# Fitting a minibinder to the thioesterase THEM4

The surface this binder covers on Vibrio acyl-coenzyme A thioesterase THEM4 is a stretch of beta strands bordered by loops, with greasy side chains lying among polar and charged ones. The binder, a 93-residue miniprotein, meets it mainly with its own strands and loops.

Target sequence: MFIHTPINHQQCAVCCQPFFNSHSVIQFRVMSDGGVLGEIVATEKVQGYQGVMQGGAISALHDTAMTHCLFSRNVCAMTAQLNVRFIKPVPLHTLIQVEAHCVKSKRGLYVLQSSIFINGQCYSTAEAKFMEHRCTA

Starting binder: NALESVKKIIEKLKESGYYAGGALLSKNTIYMTVADKETEVPLLFIDIHIKDKGYEVDIYGPEQDEERKKAYAEKQKELEKLLIKLLKEYLNQ

Modelled complex:
Amino acid sequence: MFIHTPINHQQCAVCCQPFFNSHSVIQFRVMSDGGVLGEIVATEKVQGYQGVMQGGAISALHDTAMTHCLFSRNVCAMTAQLNVRFIKPVPLHTLIQVEAHCVKSKRGLYVLQSSIFINGQCYSTAEAKFMEHRCTA
Amino acid sequence: NALESVKKIIEKLKESGYYAGGALLSKNTIYMTVADKETEVPLLFIDIHIKDKGYEVDIYGPEQDEERKKAYAEKQKELEKLLIKLLKEYLNQ
Repeated sequence: MFIHTPINHQQCAVCCQPFFNSHSVIQFRVMSDGGVLGEIVATEKVQGYQGVMQGGAISALHDTAMTHCLFSRNVCAMTAQLNVRFIKPVPLHTLIQVEAHCVKSKRGLYVLQSSIFINGQCYSTAEAKFMEHRCTA
Repeated sequence: NALESVKKIIEKLKESGYYAGGALLSKNTIYMTVADKETEVPLLFIDIHIKDKGYEVDIYGPEQDEERKKAYAEKQKELEKLLIKLLKEYLNQ
């Protein structure tokens, strides 16, 4: 089941139009354990060093995955803190999977974690704190 | 095992001119994706649910508007035929 963005998020540069490549909008769906999963192929649009994905684009991928985990819970929130670990260079023109899970949820405060994989190998992780706000039109 | 079978399927899909990837990302589900090589757009997603007595396999496309659905419909049909053949061969239904 694919996760839909709330009406106040439908102009997002990262998740509501092609960002990582010229042809597709990244989509997220709920995994069987309650986390969310997205897939993309990154291109030269988000290149940093030759052949690898730019660190800020990797950070955006983590953030949008964690944000969609909150959307799947009917939560809108703003990123308050994002901590990204860059483990291995993420190559362009490779099918990338990103997953996110909520690890702590208290009224108004959410802590999420996200991981980027290629065929089961982890290339990057992130942890973020989100502060809830209204999903208003 | 199911993950080794999926690795073989991914290699065959790559040989046939697709981008493909997948991994065991939850307790009992392998999430596989196959993308168009020309545009790098995902064509089909495959969820393989590992059960006590075999597998449940779901094959589905991305959510797209009608214009994009029509643009990729033929590629999706051809890919689905290949994918069902590979699943039968390597997962033993």

All structures and binding effects here are predicted by computer, not measured at the bench. Each mutant carries substitutions in the binder, and is built from and compared with the best design so far.

## 1. I10V/F45H

Binder Ile10, in the first helix, grazes target Asn119, while binder Phe45, on the third strand, rests against the target's Phe2, Arg29 and Glu39. Would I10V/F45H be worth keeping?

Prediction: No, binding declines sharply.

No reliable bound arrangement emerges, so the starting design stays. Position 45 is the likelier culprit, given its closer contact, but this pair cannot settle that.

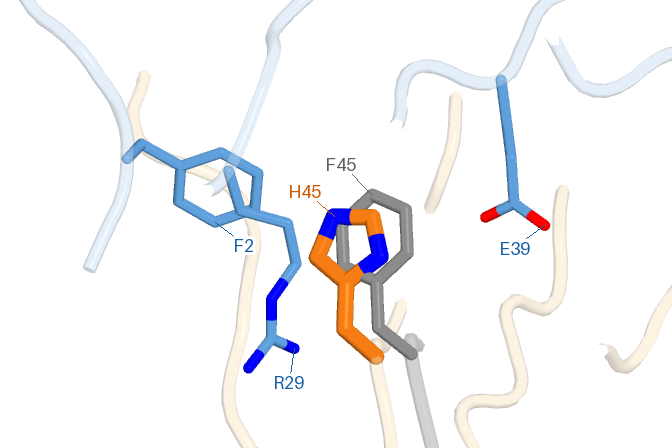
F45H, with the old side chain in gray, the new one in orange, and target Phe2, Arg29 and Glu39 in blue. Here and below, any dashes link polar atoms that lie close in one sampled model; the description keeps to bonds found in a majority of the models.

## 2. G22A/P42E

On the binder's first strand, Gly22 hydrogen-bonds through its backbone to target Asn119. The binder's loop residue Pro42 brushes target Ser24. Is binding stronger or weaker with G22A/P42E?

Prediction: Much weaker.

The mutant cannot be placed on the target with confidence. An added methyl group may crowd the strand, or losing proline may loosen the loop.

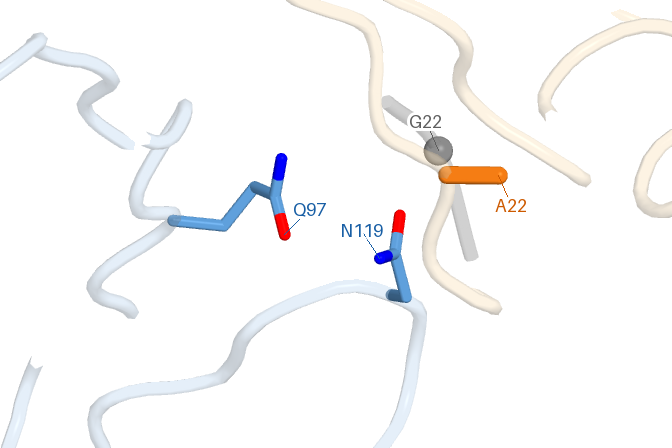
G22A beside target Gln97 and Asn119.

## 3. Y31L/T33F/T39Q

Binder Tyr31, on the second strand, lies against target Met31 and Leu37 and hydrogen-bonds with Ser32 and Gln97. Binder Thr33 bonds to target Glu39 and touches Leu95, while binder Thr39 meets target His23. What's the likely effect of Y31L/T33F/T39Q?

Prediction: Likely a large loss in binding.

No convincing complex forms. Removing two hydrogen-bonding hydroxyls from one strand could be responsible, though the substitutions cannot be separated.

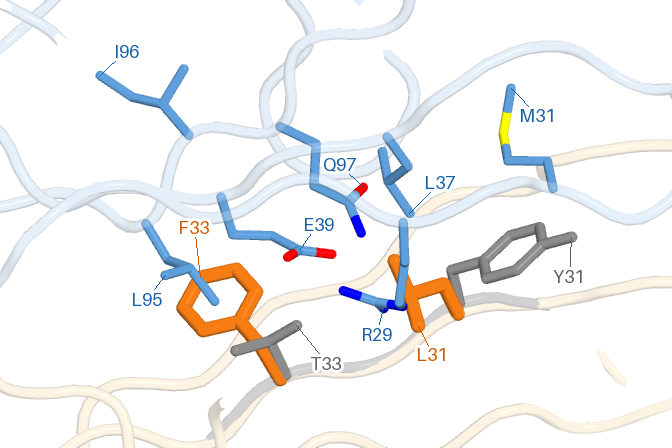
Y31L and T33F, laid onto the earlier design's pose, near target Met31, Leu37, Glu39 and Leu95.

## 4. G22R/E40Q/P62A

Binder Gly22 bonds to target Asn119. In the loops, binder Glu40 touches target Val41 and hydrogen-bonds to His93, and binder Pro62 skims target Phe2 and Gln27. Is G22R/E40Q/P62A worth adopting?

Prediction: No, binding declines.

Binder Arg22 and Ala62 keep the old contacts, but Gln40 lets go of target His93. Despite some new contacts elsewhere, binder Leu25 also leaves target Leu37 and Phe117, and that lost hydrophobic packing may explain the decline.

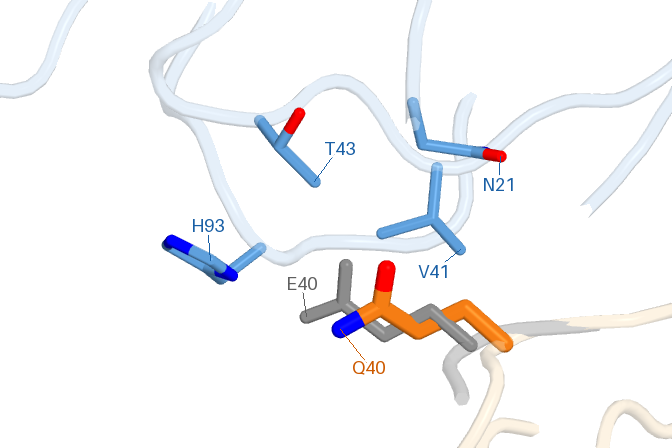
E40Q among target Asn21, Val41, Thr43 and His93.

## 5. G22V/L25E/T33V

Binder Leu25 nestles against target Leu37, Gln97 and Phe117, while the binder's Gly22 and Thr33 bond to target Asn119 and Glu39, respectively. Does G22V/L25E/T33V make binding stronger or weaker?

Prediction: Far weaker.

Binder Val22 bonds backbone to backbone with target Gly120, but the binder's Glu25 finds no steady partner and its Val33 keeps the packing without the hydrogen bond. A charge facing a greasy patch and a missing hydroxyl are both plausible costs.

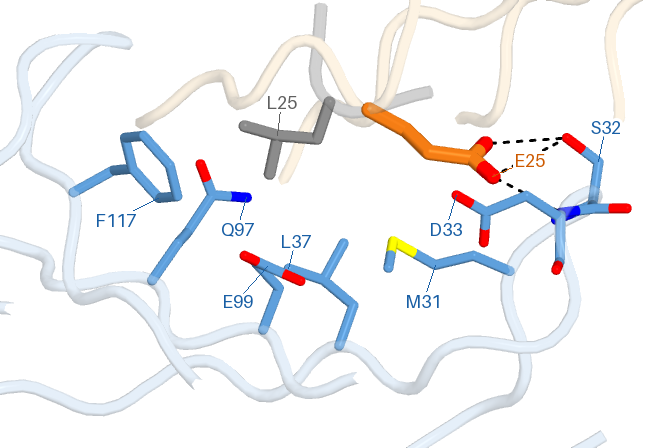
L25E with target residues including Met31, Leu37, Glu99 and Phe117.

## 6. Y60W/E63S

Binder Tyr60, on the fourth strand, presses on target Phe2 and Arg29, hydrogen-bonding to the arginine. Binder Glu63 touches target Phe2 and bonds to His4 and Gln27. What is Y60W/E63S likely to do?

Prediction: Weaken binding greatly.

Binder Trp60 only grazes target Met1 and Arg29, and binder Ser63 keeps just the backbone bond to target Gln27. Tryptophan may fit poorly here, and serine is probably too short to reach target His4.

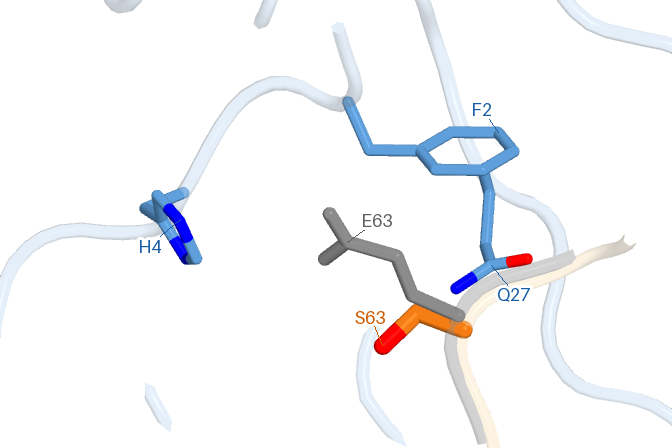
E63S beside target Phe2, His4 and Gln27.

## 7. Y31M/Y60L

Binder Tyr31 covers target Met31 and Leu37, and binder Tyr60 covers target Phe2 and Arg29. Both also make hydrogen bonds. Would Y31M/Y60L be worth keeping?

Prediction: No, binding falls steeply.

The binder finds no dependable position. Both replacements are hydrophobic, which suggests that at least one site needs tyrosine's flat ring or its hydroxyl.

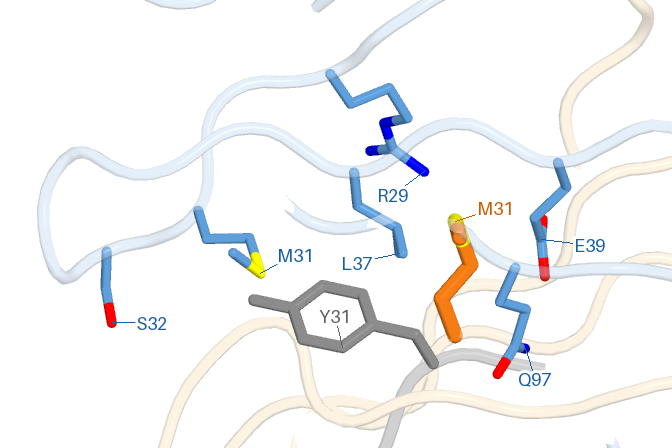
Y31M near target Met31, Ser32, Leu37 and Gln97.

## 8. F45H

Binder Phe45, which lies against target Phe2, Arg29 and Glu39, now changes alone. Stronger or weaker with F45H?

Prediction: Much weaker.

There is no trustworthy complex, so this substitution is enough to undo the starting design. Histidine is smaller and more polar, and this version of the interface may be unable to spare phenylalanine's packing.

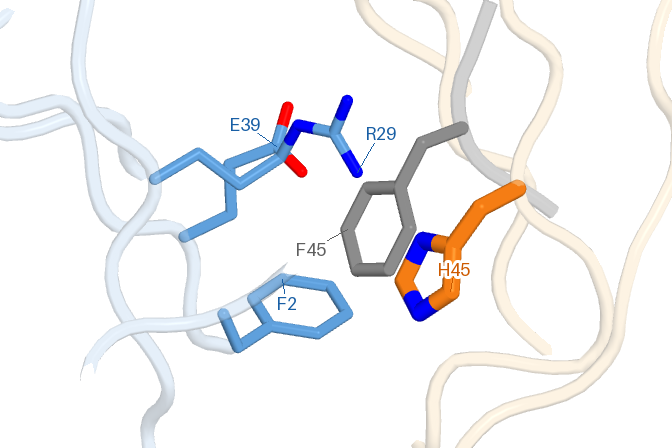
F45H facing target Phe2, Arg29 and Glu39.

## 9. E40G

Binder Glu40 reaches from its loop to target Val41 and His93, hydrogen-bonding to the histidine. What's the likely effect of E40G?

Prediction: Likely a large gain in binding.

Binder Gly40 only brushes target Ser24 and Val41, so contacts do not explain the gain. Glycine may let the loop relax, or spare the cost of partly burying a charge. E40G is carried forward.

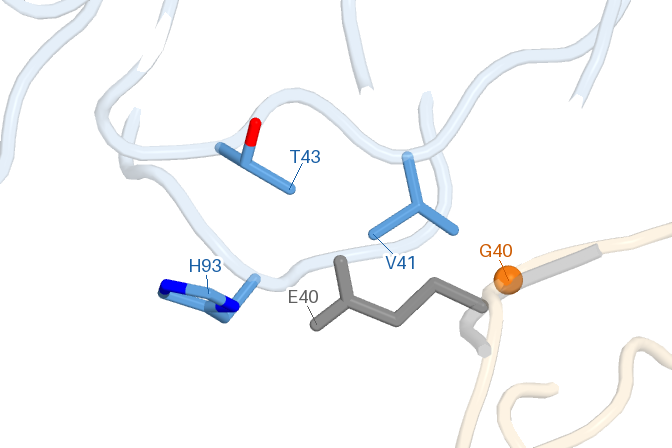
E40G beside target Val41, Thr43 and His93.

## 10. K14R/G21F

Binder Lys14, in the first helix, skims target Asn119. Binder Gly21, on the first strand, lightly touches target Leu95, Gln97 and Asn119. Is K14R/G21F worth adopting?

Prediction: No, binding drops sharply.

No clear binding mode appears. Lysine to arginine preserves the charge, so suspicion falls on fitting a large ring where there was no side chain.

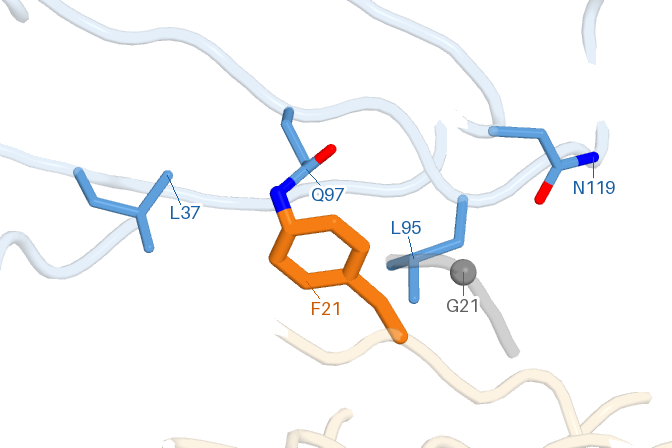
G21F among target Leu37, Leu95, Gln97 and Asn119.

## 11. G21A/A23L

Binder Gly21 makes only glancing contact with target Leu95, Gln97 and Asn119, as does binder Ala23 with target Gln97 and Gly120. Is binding stronger or weaker with G21A/A23L?

Prediction: Stronger.

Binder Ala21 settles against target Leu95 and Gln97, and binder Leu23 against target Gln97, Phe117 and Gly120. Binder Lys14 also gains a hydrogen bond to target Asn119. The added nonpolar bulk probably fills spare room along the strand. Both substitutions join E40G.

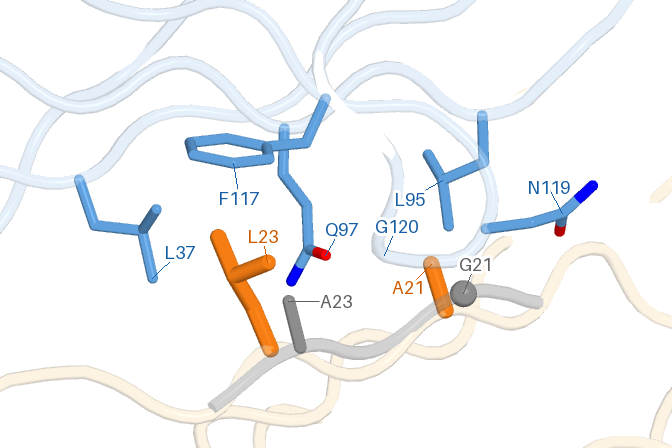
G21A and A23L near target Leu95, Gln97, Phe117 and Gly120.

## 12. G22A/G40T/F45H

Binder Gly22 now grazes target Gln97 and Gly120, and binder Gly40 grazes target Ser24 and Val41. Binder Phe45 still leans on target Phe2, Arg29 and Glu39. What should we expect from G22A/G40T/F45H?

Prediction: Likely a large loss in binding.

Binder Thr40 gains a hydrogen bond to target Asn21, but the binder's Ala22 and His45 make only faint contact, and its Glu63 loses target Phe2 and His4. A looser hold around target Phe2 may be the cost, though any of the three substitutions could contribute.

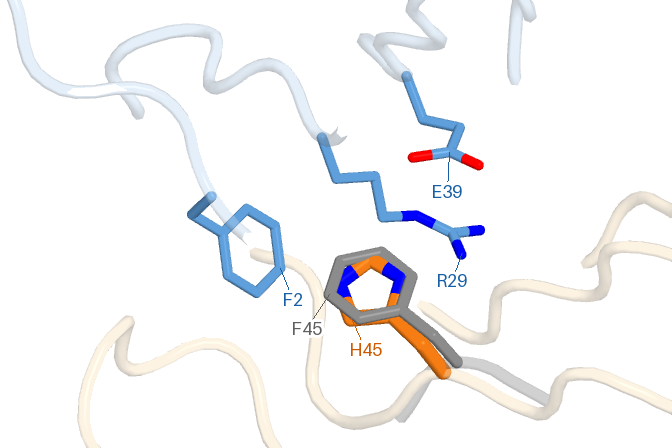
F45H with target Phe2, Arg29 and Glu39.

## 13. A21G/P42I/F45H

Binder Ala21 sits against target Leu95 and Gln97, binder Pro42 just reaches target Glu39, and binder Phe45 covers target Phe2, Arg29 and Glu39. Would A21G/P42I/F45H be worth keeping?

Prediction: Yes, binding improves.

Here binder His45 rests on target Phe2 and Arg29 and hydrogen-bonds to the arginine. The binder's Gly21 and Ile42 touch the target only lightly, while its Tyr19 gains a bond to target His93.

Histidine's value seems to depend on its surroundings. Replacing the nearby proline might help it settle, but no substitution can take sole credit. This becomes the best design so far, with position 21 back to glycine.

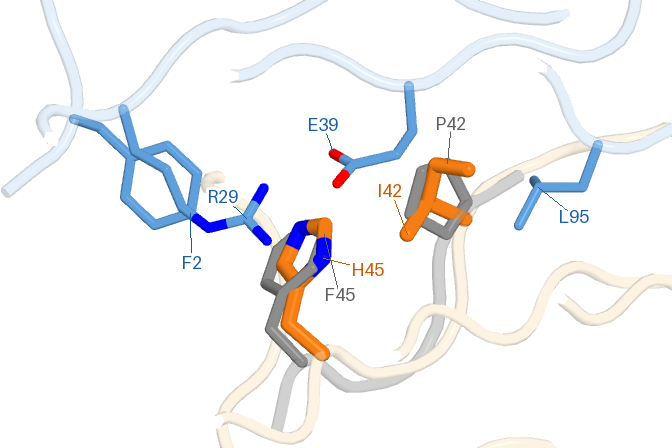
F45H and P42I beside target Phe2, Arg29, Glu39 and Leu95.

## 14. L23E/H45E/P62Q

Binder Leu23 lies against target Gln97 and Phe117, binder His45 engages target Phe2 and Arg29, and binder Pro62 skims target Phe2 and Gln27. Stronger or weaker with L23E/H45E/P62Q?

Prediction: Far weaker.

The complex is too uncertain to read. Although glutamate could in principle pair with target Arg29, both new charges would face phenylalanines, probably a poor exchange for the lost packing.

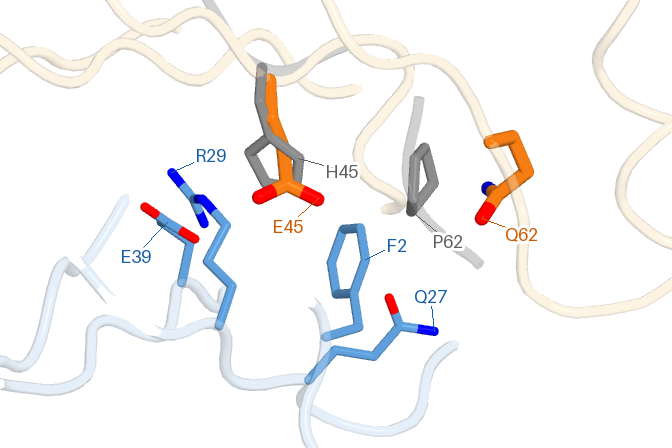
H45E and P62Q, laid onto the earlier design's pose, with target Phe2, Gln27, Arg29 and Glu39.

## 15. Y60H/E63A/R68L

Binder Tyr60 contacts target Phe2 and Arg29, and binder Glu63 contacts target Phe2, His4 and Gln27. From the second helix, binder Arg68 hydrogen-bonds to the backbone of target His23. What's the likely effect of Y60H/E63A/R68L?

Prediction: Likely a loss in binding.

Binder His60 still bonds to target Arg29 but leaves Phe2, binder Ala63 loses target His4, and binder Leu68 has no lasting contact. These losses apparently outweigh a regained salt bridge between binder Asp47 and target Arg29.

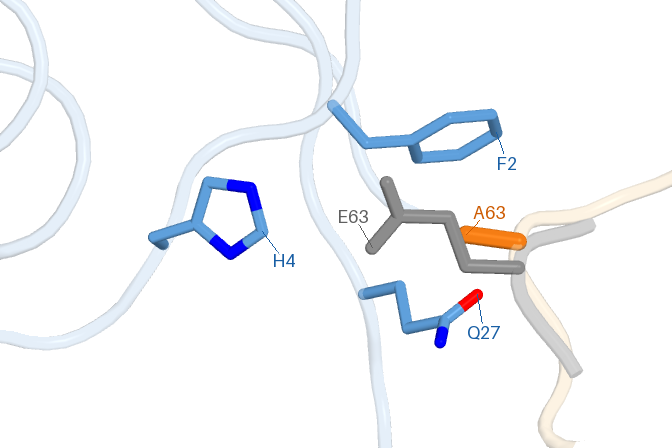
E63A near target Phe2, His4 and Gln27.

## 16. D47N

Binder Asp47, on the third strand, forms a salt bridge with target Arg29 in the starting design but only brushes it in the best design so far. Is D47N worth adopting?

Prediction: No, binding declines sharply.

Binder Asn47 brushes the same arginine, so the contacts offer no explanation. Asparagine is similar in size but neutral, which points to a lost electrostatic attraction that needs no close contact.

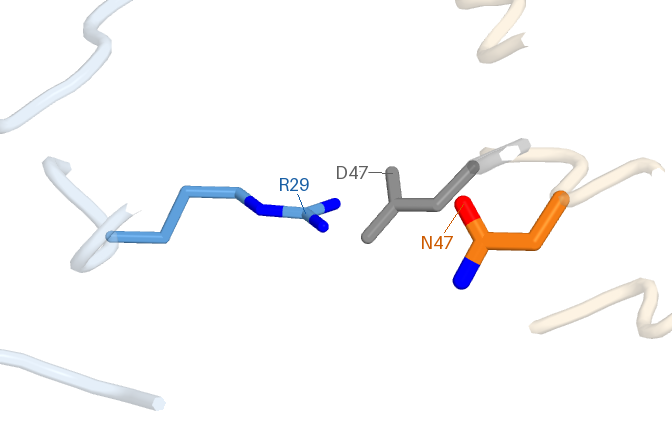
D47N beside target Arg29.

## What this target wants from a binder

The best design overall is mutant 13, which differs from the start by A23L/E40G/P42I/F45H. It is predicted to bind far better, through a confidently modelled interface.

Final binder: NALESVKKIIEKLKESGYYAGGLLLSKNTIYMTVADKETGVILLHIDIHIKDKGYEVDIYGPEQDEERKKAYAEKQKELEKLLIKLLKEYLNQ

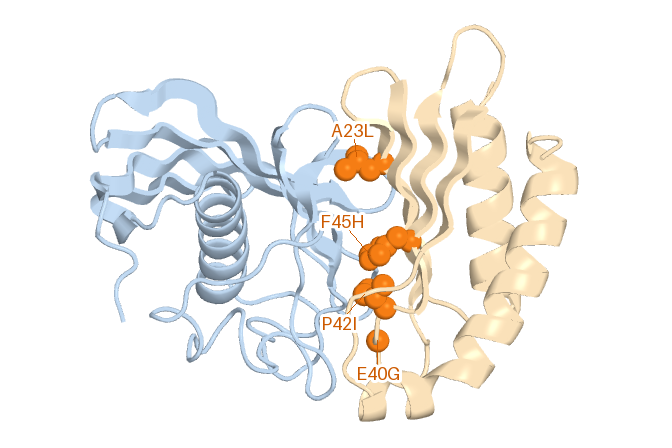
The final complex, with the target in pale blue, the binder in pale orange, and side chains that differ from the start as orange spheres.

The predictions favor hydrophobic cover for the target's Met31, Leu37 and Phe117, supplied by the binder's Leu23, Leu25 and Tyr31, with the hydroxyl of binder Thr33 bonding to target Glu39. Around target Phe2 and Arg29, they favor rings and a nearby negative charge: the binder's Tyr60, its Asp47, and phenylalanine or histidine at 45. Histidine succeeds there only in the mutant that also brings A21G/P42I.

At the edges, the favored design makes hydrogen bonds from the binder's Lys14, Tyr19, Glu63 and Arg68 to the target's Asn119, His93, His4 and His23, respectively. Binder position 40 does best as glycine, even at the price of a hydrogen bond.

The clearest thing to avoid is neutralizing binder Asp47. The predictions also discourage glutamate at binder positions 23, 25 and 45, a large ring at 21, and replacing the binder's Gly22, Tyr31 or Tyr60, although those lessons come only from mutants with several substitutions at once.